Researcher: The target is the XisI protein from an Anaerolineae bacterium, possibly just one domain of it: MNDTPQLIHIVQYEVDDYAKGTTFGGITYPISDAERQTYSVIIVPDVPRKYKAGVVVVARVLNDKVIIDEDITDRPLWEELVRAGIPREQIILAYAGEKAPEPPES

The starting design is an antibody Fv, numbered sequentially along each chain: VH: QVQLQQSGPGLVKPSGTLSLTCAVSGALIDFSYLWSWVRQSPGRGLEWIGGIRPFLGAKYSPSLKSRVTMSVDQPKNQFSLHLTSVTAADTAVYYCARVYGYDYYWGQGTLVTVSS VL: DIQLTQSPSSLSVSVGDRVTITCRASQAIYSLLAWYQQKPGKAPKLLLYATSNLQSGVPSRFSGSGSGTDFTLTISSLQPEDFATYYCQHYNVPYFFGGGTKVEIK

The two are predicted to dock like this:
């Protein structure tokens, strides 16, 4: 029983938990676009640069659904969202091959 | 074109350490993929041993966790498996693989026999 | 730990038969199940992902269904090239494979 404002709050909170500042080998940053309800964490490697910067997790809120477009973690974001009270049927694992709804016209 | 080429000894003594290396060409080892090891034996079938991502570390199968380590050698663009305290039950074909969810790109496989 | 139990462990069948293989999970794995085909001396080949999505290049006689804990791979009309061993896999870290189902010529 999560309406859209409650979904946004839970998703942003849980996504931001993946940004721990400094990790071994790089720094994580929360990056969000509140206008498009898109929440992410990226990692930027230490210098000298040995790896590309990249995405750790990406989640979007679209209507009453949470779409997870990327998750490279060993602590899946969808499990944390379920623990936080979002029913699994409201979560779409696009990175795992589940079909996401079409984005709204911009 | 990505290629995964395995190397390492095919015979290991009981109580020893099984060590395999997977050399990657055509792409860099990066954290976008889970760089994994899978083994297969007639008695147990396919078994995911674990996988590693640069920066994010390794995750191991719960049944093997106490005996397994994985590492990445960035300069050589290689990743490796070490399995300690081996017994005859560890005799299997070992595969390295680049994994994205359900999508595997496999190495050629290496039969490792544990025998005295 | 998640256990995946495949049934049957082997089948003796004829070309043209409808083949059904089941995979039962010890706890809910939702849609995160893939099916692989393996022929002797070769690495496994992906058939289906996210329970029912057919991989590109896989013939339409292969289909998947199920949810939660009970999953099925169906071959609607077995062809000579379909004699192989079939594995289910839960692809949420840590990964687990089923024990395999060997499909043999009768």
């Amino acid at each position: 029983m999560n309406d859209t404002p409650q979904l946004i709050h839970i998703v942003q909170y849980e996504v931001d938990d993946y940004a721990k500042g400094t990790t071994f080998g790089g720094i994580t940053y929360p990056i969000s676009d509140a206008e498009r309800q898109t929440y992410s964490v990226i990692i930027v490697p230490d210098v000298p640069r040995k790896y590309k910067a990249g995405v750790v997790v990406v989640a979007r809120v679209l209507n009453d659904k949470v779409i997870i477009d990327e998750d490279i973690t060993d602590r899946p974001l969808w499990e944390e969202l379920v623990r936080a009270g979002i029913p699994r049927e409201q979560i779409i694992l696009a990175y795992a091959g589940e079909k996401a709804p079409e984005p709204p016209e911009s | 074109q990505v290629q995964l080429q395995q190397s390492g000894p095919g015979l290991v003594k009981p109580s020893g350490t099984l060590s395999l290396t997977c050399a990657v060409s055509g792409a860099l080892i990066d954290f976008s993929y889970l760089w994994s090891w899978v083994r297969q034996s007639p008695g147990r079938g396919l078994e995911w041993i674990g996988g590693i991502r640069p920066f994010l570390g390794a995750k191991y199968s719960p049944s093997l966790k106490s005996r397994v380590t994985m590492s990445v050698d960035q300069p050589k663009n290689q990743f490796s498996l070490h399995l300690t305290s081996v017994t005859a039950a560890d005799t299997a074909v070992y595969y390295c693989a680049r994994v994205y969810g359900y999508d595997y790109y496999w190495g050629q496989g290496t039969l490792v026999t544990v025998s005295s | 730990d998640i256990q995946l139990t495949q049934s049957p462990s082997s089948l003796s069948v004829s070309v043209g038969d409808r083949v059904t293989i089941t995979c039962r999970a010890s706890q809910a794995i939702y849609s995160l199940l893939a099916w692989y085909q393996q022929k002797p001396g070769k690495a496994p080949k992906l058939l289906l992902y996210a329970t029912s999505n057919l991989q590109s290049g896989v013939p339409s006689r292969f289909s998947g269904s199920g949810s939660g804990t009970d999953f099925t791979l169906t071959i609607s009309s077995l062809q000579p090239e379909d004699f192989a061993t079939y594995y289910c896999q839960h692809y949420n870290v840590p990964y687990f494979f089923g024990g395999g189902t060997k499909v043999e010529i009768k």

How does it sit?

Modeller: Every structure here is computed, and each change in binding is a model's estimate for that variant's interface, not a measurement. The heavy-chain CDR-H1 and CDR-H2 loops cover target Ile43, Tyr51 and Ile72, while CDR-H3 reaches Glu70 and Ala96. The light chain lies across target Trp78 and the loop from Gly97 to Glu98. This design is our initial template.

Researcher: Heavy-chain Arg53 rests against target Ile72 and hydrogen-bonds to its backbone. What does R53G do?

Modeller: It ranks worse. Glycine makes no lasting contact, and heavy-chain Phe55 shifts away from target Gly25, Pro45 and Tyr51. A substantial side chain here probably covers Ile72 and steadies the loop.

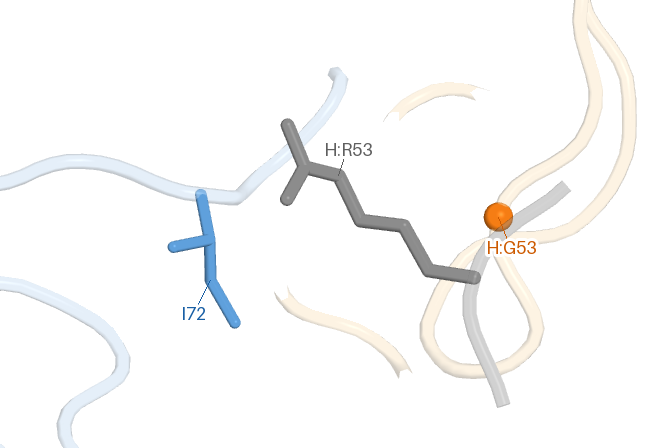
Heavy-chain R53G beside target Ile72, with the old side chain gray, the new one orange and target residues blue. The close-ups each come from a single predicted structure, whose polar contacts are dashed; some don't hold up in repeat predictions, and the text doesn't count them.

Researcher: Light-chain Tyr30 lies against target Trp78 and Arg88. What about Y30T?

Modeller: Computed binding goes down. Threonine still meets Trp78 but loses Arg88, and light-chain Asn92 loses its hydrogen bond to Trp78. The small side chain seems unable to span both residues as the ring does.

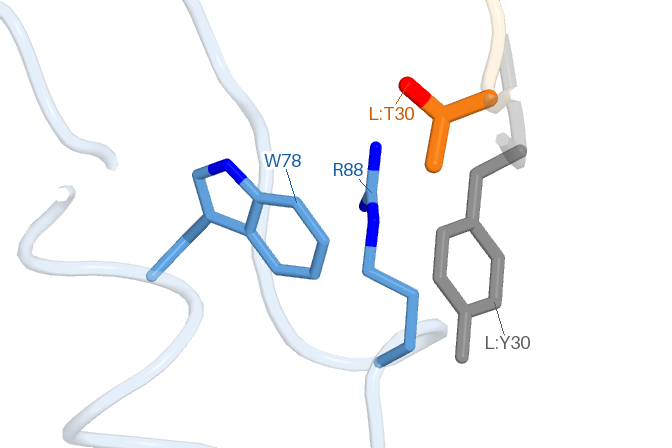
Light-chain Y30T with target Trp78 and Arg88.

Researcher: Heavy-chain Leu56 touches target Ile72. How does L56F fare?

Modeller: It is predicted to bind more tightly and becomes the template. Phenylalanine keeps Ile72 and adds target Val56. Covering more of this nonpolar patch apparently outweighs the loss of hydrogen bonds elsewhere, to target Tyr51 and Trp78.

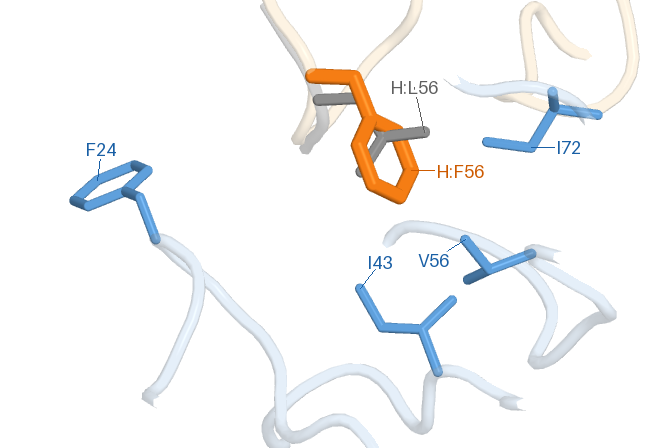
Heavy-chain L56F among target Phe24, Ile43, Val56 and Ile72.

Researcher: Light-chain Ser31 hydrogen-bonds to target Glu98. What happens with S31E?

Modeller: The design is less likely to bind, by the model. The hydrogen bond is gone and the new carboxylate sits close to Glu98, so repulsion between like charges is the probable cause.

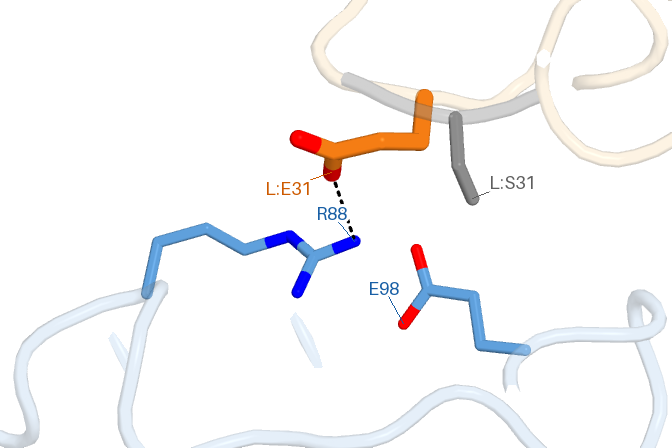
Light-chain S31E with target Arg88 and Glu98.

Researcher: Take F56S/A50R. Heavy-chain Phe56 covers target Val56 and Ile72, and light-chain Ala50 sits against target Gly97.

Modeller: That ranks far worse, and the model cannot place the antibody reliably, so there are no new contacts to read. Serine gives up nonpolar bulk and arginine may crowd Gly97, but either or both could be responsible.

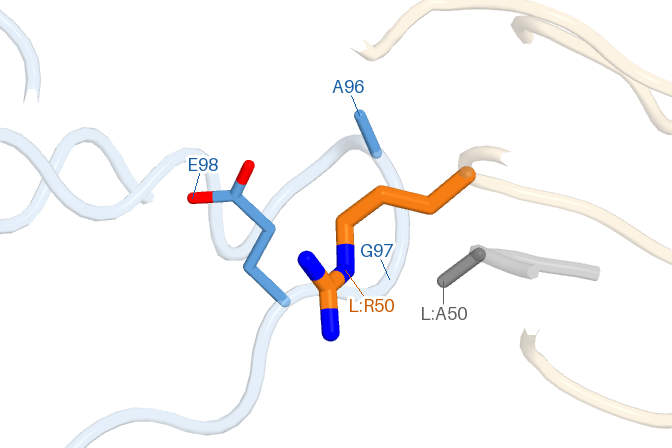
Light-chain A50R near target Ala96, Gly97 and Glu98.

Researcher: Light-chain Leu32 contacts target Leu93. What does L32S change?

Modeller: Computed binding stays about the same, so the template keeps leucine. Serine only brushes target Ala96, while heavy-chain Phe56 picks up target Thr23. The Leu93 contact seems to contribute little.

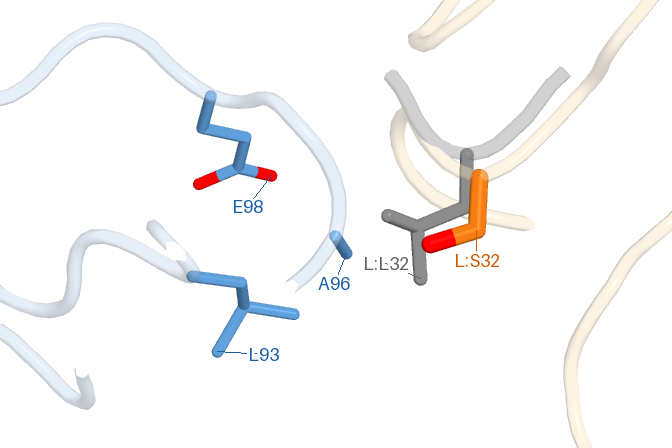
Light-chain L32S with target Leu93, Ala96 and Glu98.

Researcher: Heavy-chain Phe31 nestles against target Ile43, Gly54 and Ile72. And F31D?

Modeller: It is predicted to bind far more weakly. Aspartate retains only Ile72. The likely cost is twofold: the ring no longer fills this nonpolar site, and a charge sits where it is hard to keep hydrated.

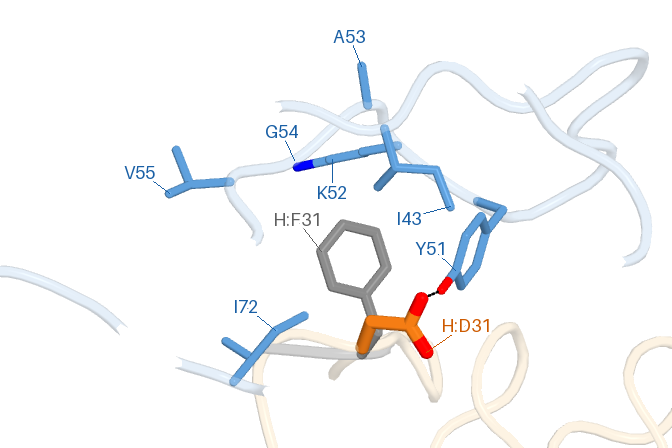
Heavy-chain F31D with target Ile43, Ile72 and the stretch from Tyr51 to Val55.

Researcher: Back to heavy-chain Arg53, with its contact and backbone hydrogen bond at target Ile72. What about R53F?

Modeller: It ranks about level, and arginine stays. The ring lies along target Ile72, Thr73 and Asp74 without the hydrogen bond. Set beside the glycine result, this suggests that bulk matters more here than charge or that particular bond.

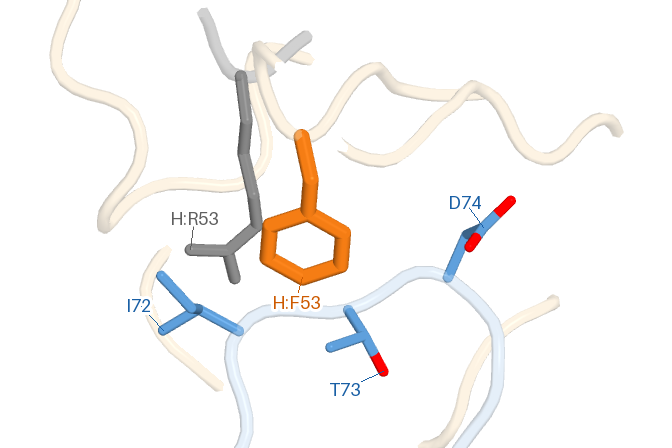
Heavy-chain R53F along target Ile72, Thr73 and Asp74.

Researcher: Light-chain Tyr91 leans on target Ala96 and hydrogen-bonds to its backbone. How does Y91V do?

Modeller: The model expects it to bind worse. Valine holds no consistent contact with the target, presumably because it lacks both the reach and the hydroxyl of tyrosine.

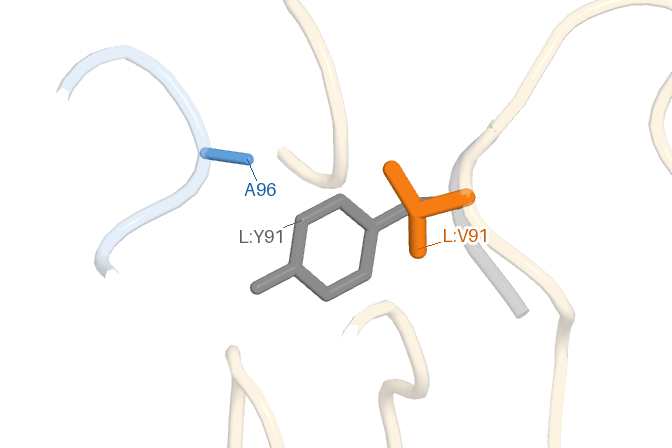
Light-chain Y91V near target Ala96.

Researcher: Light-chain Asn92 now only grazes target Pro76, Trp78 and Glu79. What follows from N92E?

Modeller: Computed binding goes up, and this becomes the template. Glutamate settles against Pro76 and Trp78 and hydrogen-bonds to the tryptophan, while heavy-chain Lys59 forms a salt bridge with target Asp74. Target Glu79 is close and carries the same charge, but the contacts gained with the longer side chain appear to outweigh that.

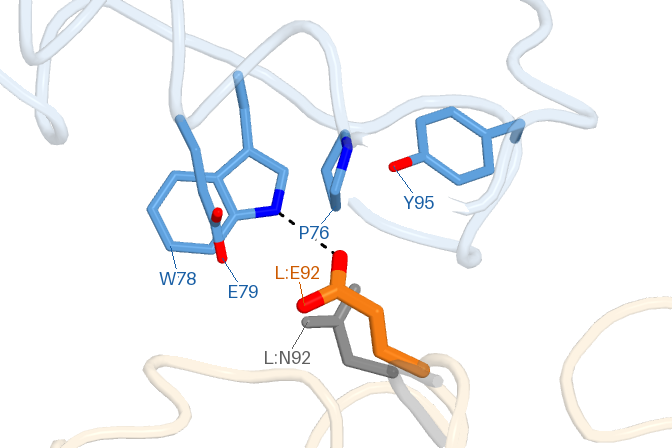
Light-chain N92E with target Pro76, Trp78, Glu79 and Tyr95.

Researcher: Light-chain Tyr91 still has its contact and backbone bond with target Ala96. What does Y91H give?

Modeller: A design that ranks far worse. Histidine hardly reaches Ala96, and although heavy-chain Tyr102 now bonds to that backbone, heavy-chain Tyr100 loses target Glu70. A shorter ring seems a poor substitute, and the disturbance may spread into CDR-H3.

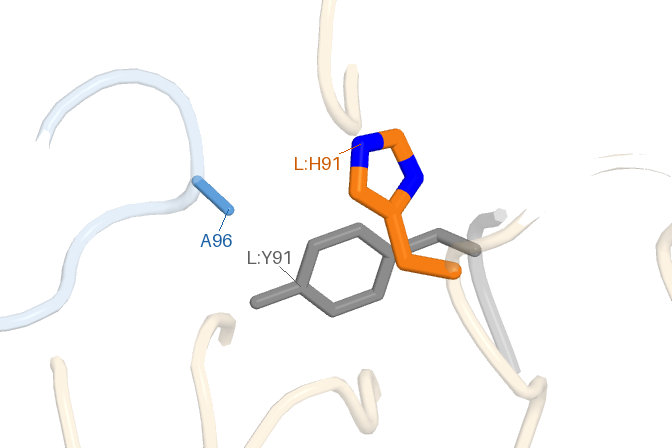
Light-chain Y91H near target Ala96.

Researcher: Consider heavy-chain K59Y/Y102L. Lys59 has the salt bridge to target Asp74, and Tyr102 skims target Ala96 and Gly97.

Modeller: The pair is much less likely to bind, by the model. Tyr59 touches Asp74 but cannot form a salt bridge, and Leu102 falls out of regular contact. The lost charge pair is a plausible cause, though the two replacements cannot be separated.

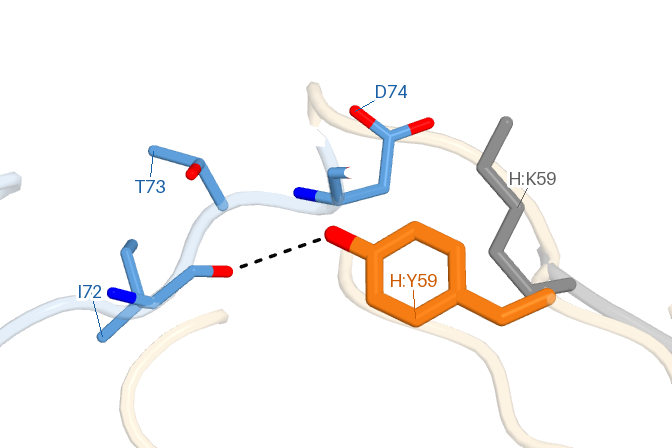
Heavy-chain K59Y beside target Ile72, Thr73 and Asp74.

Researcher: What about I29Q/Y91F? Heavy-chain Ile29 lightly meets target Tyr51, and light-chain Tyr91 is bonded to the target Ala96 backbone.

Modeller: Computed binding drops sharply, and no trustworthy arrangement of the complex emerges. Phenylalanine lacks the hydroxyl, which fits the other results at position 91, but glutamine could also unsettle CDR-H1, so the cause remains open.

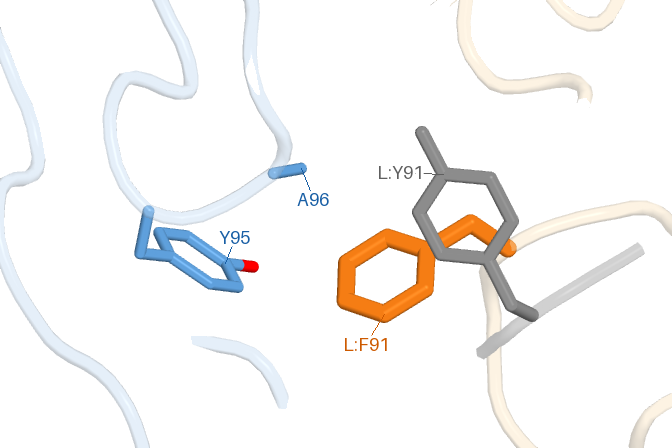
Light-chain Y91F with target Tyr95 and Ala96.

Researcher: Light-chain Tyr30 spans target Trp78 and Arg88. How does Y30D compare?

Modeller: It is predicted to bind more weakly. Aspartate makes only glancing contact with either and forms no salt bridge with Arg88. As with threonine, the missing broad ring is the likely explanation.

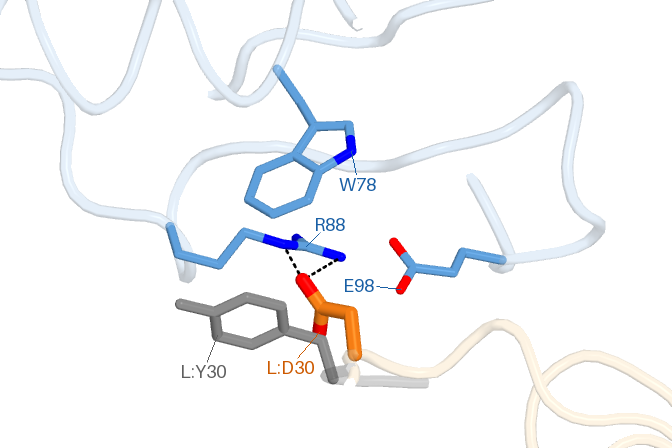
Light-chain Y30D with target Trp78, Arg88 and Glu98.

Researcher: Take heavy-chain S32L/F55S. Ser32 just brushes target Ile72, and Phe55 sits among target Gly25, Ile43, Pro45 and Tyr51.

Modeller: It ranks worse. Leu32 only grazes target Glu70 and Ile72, while Ser55 meets target Phe24 and Tyr51 but loses the rest of the ring's contacts. Emptying that nonpolar site probably hurts, though neither replacement appears alone.

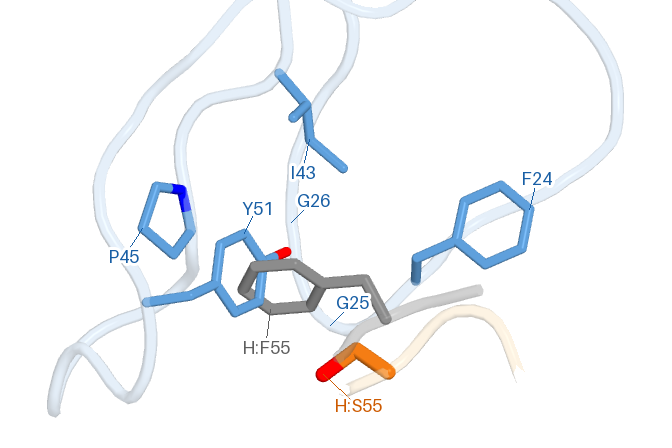
Heavy-chain F55S among target Phe24, Gly25, Gly26, Ile43, Pro45 and Tyr51.

Researcher: And G101Y/Y49K? Heavy-chain Gly101 has no lasting target contact, and light-chain Tyr49 rests on target Gly97.

Modeller: This design is predicted to bind better and becomes the template. Tyr101 fits against target Glu70, Asp71 and Tyr95, hydrogen-bonding to Glu70 and the Asp71 backbone. Lys49 keeps the Gly97 contact, and light-chain Ala50 gains target Glu98. The tyrosine appears to fill unused space, while lysine may suit the acidic surroundings, so neither can take sole credit.

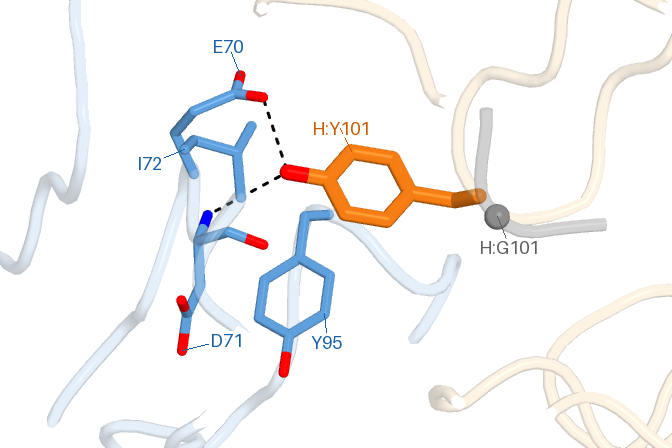
Heavy-chain G101Y with target Glu70, Asp71, Ile72 and Tyr95.

Researcher: Which design is best overall?

Modeller: The one carrying heavy-chain L56F/G101Y and light-chain Y49K/N92E. It ranks far better than the start, and the model is confident in its interface.

Its sequence is: VH: QVQLQQSGPGLVKPSGTLSLTCAVSGALIDFSYLWSWVRQSPGRGLEWIGGIRPFFGAKYSPSLKSRVTMSVDQPKNQFSLHLTSVTAADTAVYYCARVYYYDYYWGQGTLVTVSS VL: DIQLTQSPSSLSVSVGDRVTITCRASQAIYSLLAWYQQKPGKAPKLLLKATSNLQSGVPSRFSGSGSGTDFTLTISSLQPEDFATYYCQHYEVPYFFGGGTKVEIK

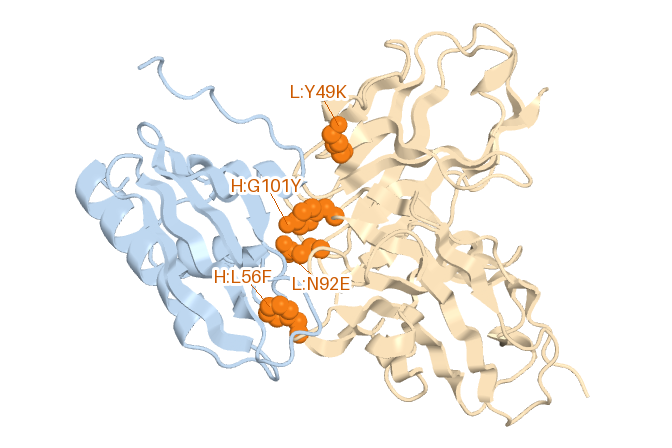
The final complex, with the target pale blue, the binder pale orange and side chains that differ from the start as orange spheres.

Researcher: What does this target want from a binder?

Modeller: The predictions favor aromatic rings over the nonpolar surface around target Ile43, Val56 and Ile72: phenylalanine at heavy-chain 31 and 56, and probably at 55, with a large side chain at 53. On the light chain, they favor Tyr30 across target Trp78 and Arg88, Tyr91 reaching the Ala96 backbone, and Glu92 bonding to Trp78. Light-chain 32 tolerates a smaller residue.

The acidic target residues appear to suit hydrogen-bond donors or positive partners, such as light-chain Ser31 at Glu98 and heavy-chain Tyr100 at Glu70. Heavy-chain Lys59 at Asp74, heavy-chain Tyr101 and light-chain Lys49 fit that pattern, though they are only varied in paired replacements.

The predictions disfavor shrinking those contact rings, putting an acid in the nonpolar site at heavy-chain 31, or facing target Glu98 with a carboxylate. A nearby like charge looks acceptable only where the side chain gains other contacts, as at light-chain 92.